Q: The target is a VOC domain-containing protein, with this sequence: MSTFSFDGLHHVQLAIPAGAEDLCRQFWGDVLGMTELEKPPVLAARGGCWFRGGGLEVHLGVEEDFRPARKAHPGIQVTSLNGLAQRLTEGGHEVIWDDNFPGHRRFYAFDKLGNRLEFLEPAPTS

The starting design is a 63-residue minibinder: VSPEKLREFEEGARELIAEGKLRFALKILQARRDDKKRRGISPELVALNEKLVKEVEAMIRAQ

Predicted complex (target, then binder):
């Protein structure tokens, strides 16, 4: 009998328009402090860019006729959520707090291409 | 830059071109070329990328 388990997400992919790589570097690299990864050369020909920070890997892939998704987004767990919110605000990005998820603190933000992102952490127990 | 890196890049680019969306492929390849120039990456990759851009431009003119 075969068995398996899920180990988490290897990465999340978001869409971007052609030529948007510098905007991705400004947000994921400069503001969020993630490291750009080198893409395999065969994949690099299609454009886009990859980033990693801690346990998060994000792939920005070029999509024809790009429009950011209205509802689909990643939920990204963060230590220290207040520190991230401050960094985003200092970088000129709106931070949209929400308290509708019991047991968690969270906010929404957008990358420079309009992709919606959710950042969250467990609420403190006391 | 290794010869394998050049072959792999060209393989990916030709797969993109073969998909038939030539203006989309052109936008991508132009952006990749310009990014390599700005970052000072490999003159050999820039030259290959430029060759591919010119090939796609010619294909568009032939339509």
């Amino acid at each position: 009998m075969s068995t398996f388990s899920f180990d988490g997400l290897h990465h999340v992919q978001l869409a971007i328009p052609a030529g948007a790589e510098d905007l991705c570097r400004q947000f994921w690299g400069d503001v969020l402090g993630m490291t750009e990864l080198e893409k395999p050369p065969v994949l690099a020909a299609r454009g886009g860019c990859w980033f990693r920070g801690g346990g998060l890997e994000v792939h920005l892939g070029v999509e024809e006729d790009f429009r950011p998704a209205r509802k689909a987004h990643p939920g990204i767990q963060v230590t220290s959520l207040n520190g991230l919110a401050q960094r985003l605000t200092e970088g000129g990005h709106e931070v949209i707090w929400d308290d509708n998820f019991p047991g968690h603190r969270r906010f929404y933000a957008f990358d420079k291409l309009g992709n919606r992102l959710e950042f969250l952490e467990p609420a403190p127990t006391s | 830059v290794s010869p394998e890196k050049l072959r792999e890049f060209e393989e990916g680019a030709r797969e993109l071109i073969a998909e038939g969306k030539l203006r989309f492929a052109l936008k991508i390849l132009q952006a990749r070329r310009d990014d390599k120039k700005r970052r000072g990456i490999s003159p050999e990759l820039v030259a290959l990328n430029e060759k591919l851009v010119k090939e796609v431009e010619a294909m568009i003119r032939a339509q």

What is the site like?

A: It includes a largely nonpolar helical stretch of the target, from Pro41 to Ala45, along with Val62 on a strand and charged residues such as Asp22, Arg25, Arg46 and Glu64. All structures and binding outcomes here are computed, not measured.

Q: The best design so far, the incumbent, is for now the start. Binder Glu8 rests against target Pro41, and binder Asp35 forms a salt bridge with target Arg25. Where does E8W+D35A land in the predictions?

A: Far below the incumbent, with no reliable placement on the target. The bulky tryptophan or the lost salt bridge could be responsible, but this design cannot separate them.

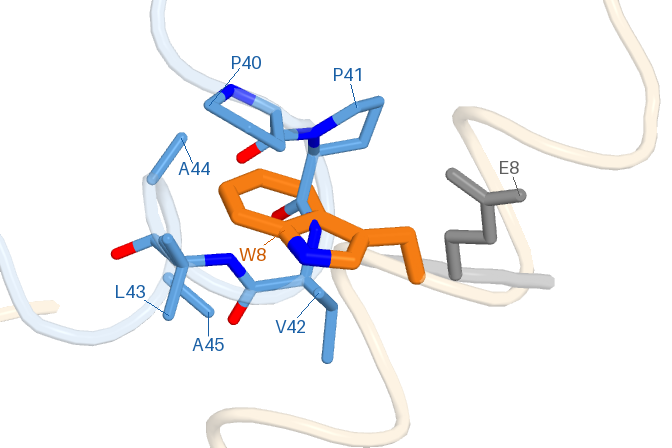
E8W is overlaid on the earlier pose near target Pro40 to Ala45, with the old side chain gray, the new one orange and target residues blue. The close-ups each come from a single predicted structure, whose polar contacts are dashed; the text follows the consensus of the predictions, so the two can differ.

Q: Binder Gly12 grazes target Val42 and Ala45, while binder Glu19 pairs with target Arg46. With G12A+E19D, is predicted binding tightened or loosened?

A: Greatly loosened, and no convincing pose emerges. An added methyl may crowd the target helix, or the shorter aspartate may fail to reach the arginine.

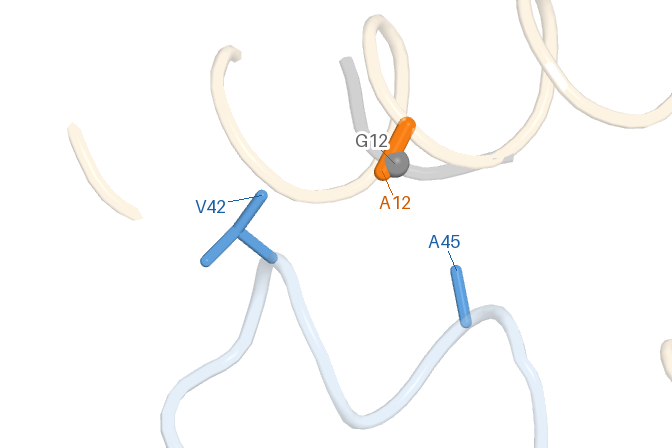
G12A is shown beside target Val42 and Ala45.

Q: Phe9, on the binder's first helix, lies against target Ala45. Is F9Y predicted to out-bind the incumbent?

A: Yes, and it becomes the new incumbent. Tyr9 contacts target Ala44 as well as Ala45, although binder Arg39 loses its packing against target Arg25. Keeping the ring and extending it with a hydroxyl probably covers more of the helix.

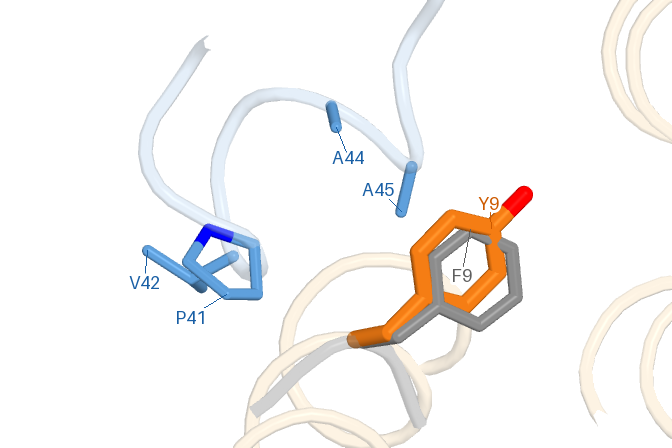
F9Y is shown with target Pro41, Val42, Ala44 and Ala45.

Q: Phe24, on the binder's second helix, spans target Val62, Glu63 and Glu64. Does F24N reduce the predicted affinity?

A: Yes, sharply. Asn24 keeps only the contact with Glu64. A small polar amide seems unable to replace the ring's broad nonpolar face.

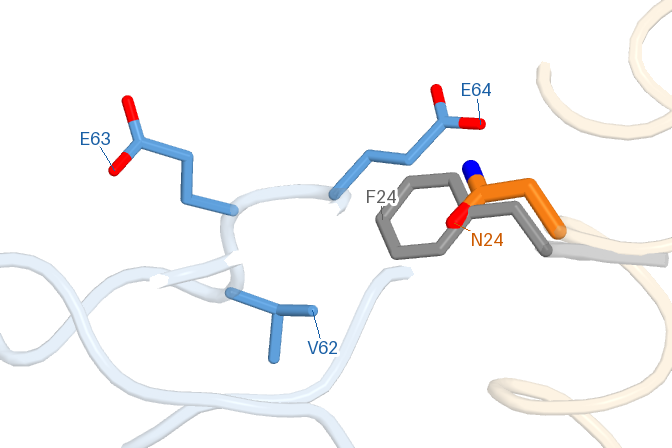
F24N is shown with target Val62, Glu63 and Glu64.

Q: F24Y+I28D changes that same ring and binder Ile28, which sits against target Arg46 and Val62. Does it hurt or help modelled binding?

A: It hurts badly, leaving no dependable pose. Burying a charge beside valine is likely costly, though the added hydroxyl could also interfere.

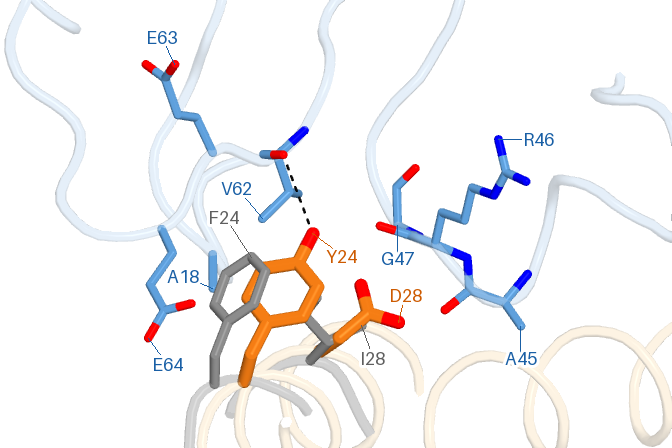
F24Y+I28D is shown with target residues including Arg46, Val62, Glu63 and Glu64.

Q: Binder Glu19 pairs with target Arg46, and Lys21, in the binder's loop, both packs and pairs with target Glu64. Is predicted binding up, down or flat with E19I+K21R?

A: Far down, and the binder sits differently. Ile19 has no lasting contact, while Arg21 pairs with target Glu94 and leans on target Phe110. The original salt bridges may help set the orientation, but neither edit can be blamed alone.

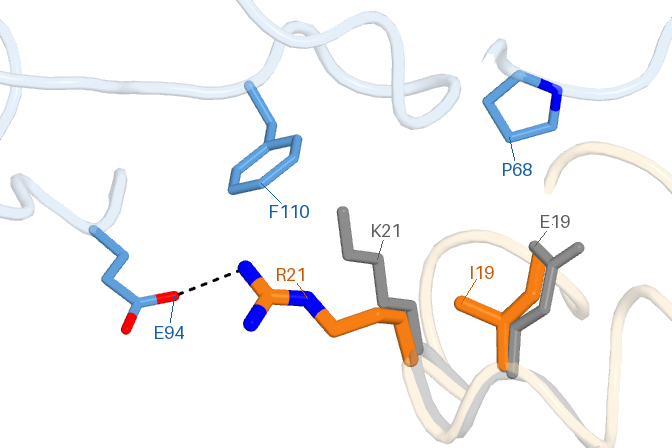
E19I+K21R is shown near target Pro68, Glu94 and Phe110, with the old binder overlaid on the new pose.

Q: Binder Arg32 hydrogen-bonds to the backbone of target Ala44, but lies near the like charge of target Arg25. Where is R32M predicted to land?

A: Far below the incumbent, without a trustworthy pose. Methionine removes the repulsion but cannot donate that hydrogen bond, which suggests the polar contact matters more.

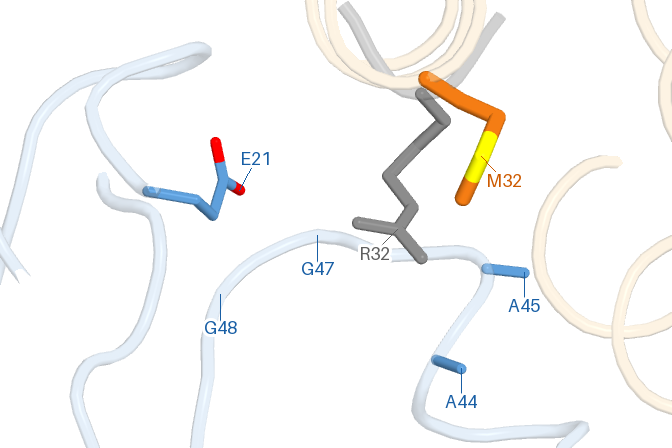
R32M is overlaid on the earlier pose near target Glu21, Ala44 and Gly47.

Q: Leu29 and Gln30, on the binder's second helix, make no consistent target contact. Does L29F+Q30K tighten or loosen modelled binding?

A: It tightens it, and this design becomes the incumbent. Phe29 brushes target Ala45, while Lys30 stays unengaged. Elsewhere, binder Arg32 gains a salt bridge with target Glu21, and binder Arg39 again rests on target Arg25. The pair may settle the helix more favorably against the site.

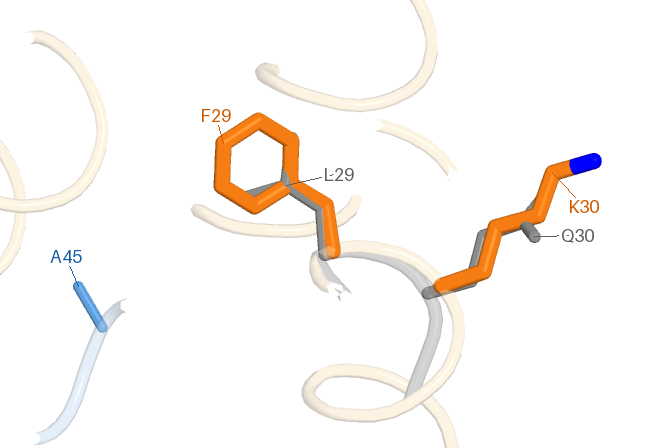
L29F+Q30K is shown with target Ala45.

Q: Binder Ile28 touches target Arg46 and Val62. Can I28V out-bind the incumbent?

A: No, the prediction is a tie, so Ile28 stays. Val28 keeps the Arg46 contact and loses Val62. A smaller branched hydrophobic side chain apparently suffices.

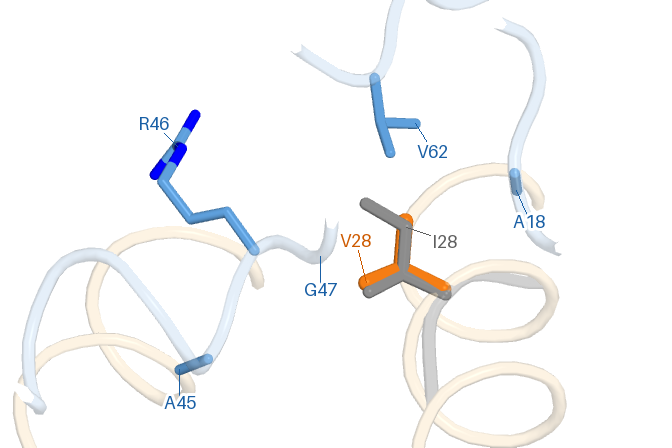
I28V is shown with target residues including Arg46 and Val62.

Q: Binder Arg32 now pairs with target Glu21, bonds to the Ala44 backbone and lies against Gly47. Does R32T reduce the expected affinity?

A: Yes, severely, and the binder's placement becomes uncertain. Like methionine, threonine lacks arginine's long reach combined with a charged, hydrogen-bonding tip, which plausibly explains both results.

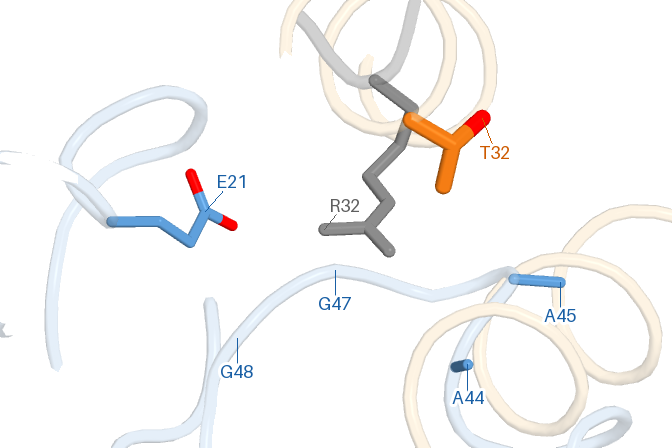
R32T is overlaid on the earlier pose near target Glu21, Ala44 and Gly47.

Q: K30Q reverts binder Lys30, which has no regular partner on the target. Does it hurt or help predicted binding?

A: Neither, so the incumbent keeps Lys30. Gln30 finds no partner either. This points to L29F as the source of the earlier gain.

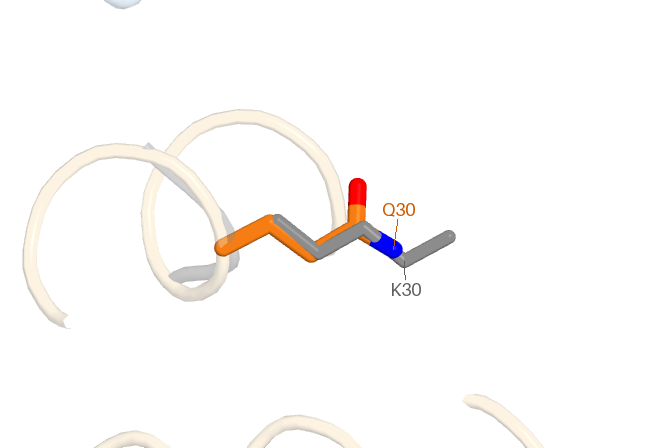
K30Q is shown with no target residue near enough to draw.

Q: Binder Glu11 has no persistent target contact in the incumbent. Is computed binding up, down or flat with E11Q?

A: Flat, and Glu11 stays. Gln11 settles against target Val42, but that contact seems to add little.

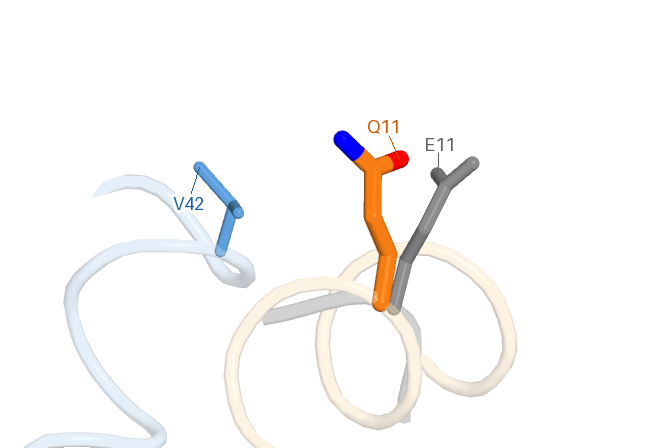
E11Q is shown beside target Val42.

Q: Lys36, on the binder's second helix, also lacks a stable contact. Where does K36Y land in the predictions?

A: Above the incumbent, which it replaces. Tyr36 only skims target Ala44. Its ring may shelter the edge of the nonpolar patch, but so light a contact does not fully explain the gain.

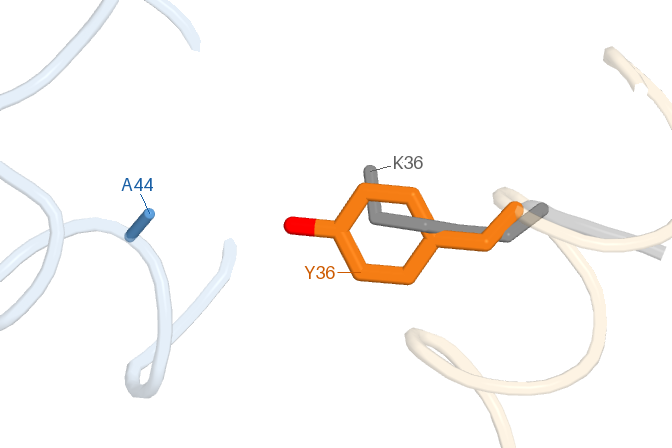
K36Y is shown beside target Ala44.

Q: Binder Asp35 pairs with target Arg25, close to the like charge of target Asp22. With D35V, is modelled binding tightened or loosened?

A: Greatly loosened. Val35 makes no sustained contact, so the salt bridge probably outweighs the repulsion. Its loss may also have contributed to the result for E8W+D35A.

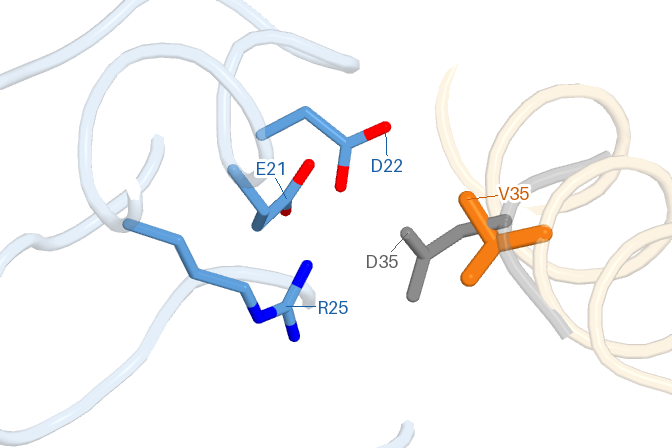
D35V is shown with target Glu21, Asp22 and Arg25.

Q: Binder Glu8 still rests on target Pro41. Is E8L expected to out-bind the incumbent?

A: No, it ties, and Glu8 remains. Leu8 touches the same proline, so the contact seems not to need a charge. Whether tryptophan fits is still unresolved.

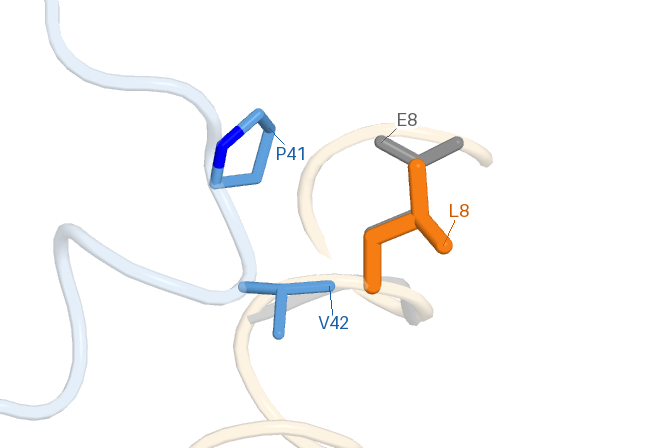
E8L is shown with target Pro41 and Val42.

Q: Binder Tyr9 now covers target Pro41, Ala44 and Ala45. Does Y9V reduce the predicted affinity?

A: Yes, it does. Val9 keeps Pro41 and Ala45 but misses Ala44, as phenylalanine does. Reaching that alanine may be tyrosine's advantage over both.

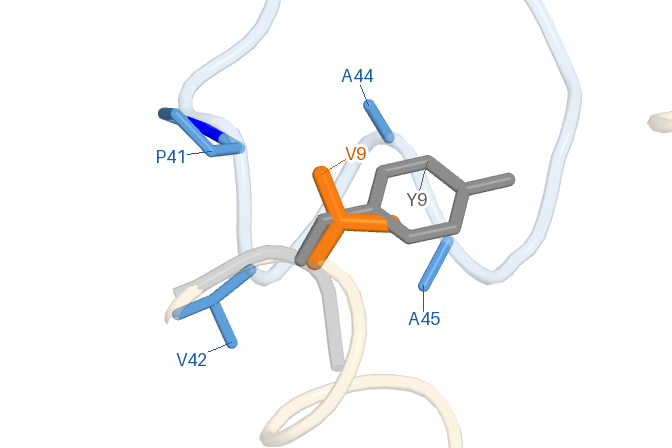
Y9V is shown with target Pro41, Val42, Ala44 and Ala45.

Q: Which design ranks best overall?

A: The one carrying F9Y+L29F+Q30K+K36Y, which has a confidently modelled interface and is predicted to bind far better than the start: VSPEKLREYEEGARELIAEGKLRFALKIFKARRDDYKRRGISPELVALNEKLVKEVEAMIRAQ

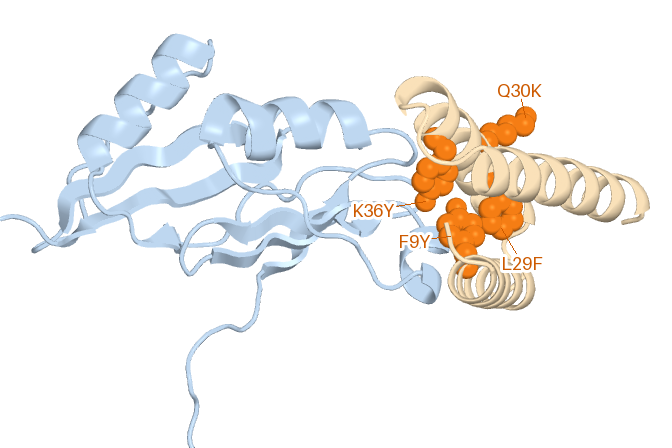
The final complex shows the target in pale blue and the binder in pale orange, with side chains that differ from the start as orange spheres.

Q: What does this target want from a binder?

A: The predictions favor aromatic side chains around target Ala44 and Ala45: binder Tyr9, with Phe29 and Tyr36 making lighter contact. Near target Val62 they favor binder Phe24 and a branched hydrophobic residue at position 28, either isoleucine or valine.

They also favor matched charges, most clearly binder Arg32 with target Glu21 and binder Asp35 with target Arg25. Binder Glu19 and Lys21, paired with target Arg46 and Glu64, look worth keeping, though that evidence comes from combined edits. Binder Lys5 and Arg38 form salt bridges with target Glu38 and Asp22, but no design varies them.

Binder positions 8, 11 and 30 tolerate some change. The predictions argue against trading the rings at 9 and 24 for small side chains, against uncharged replacements at 32 and 35 even with a like charge nearby, and, less certainly, against a charge at 28.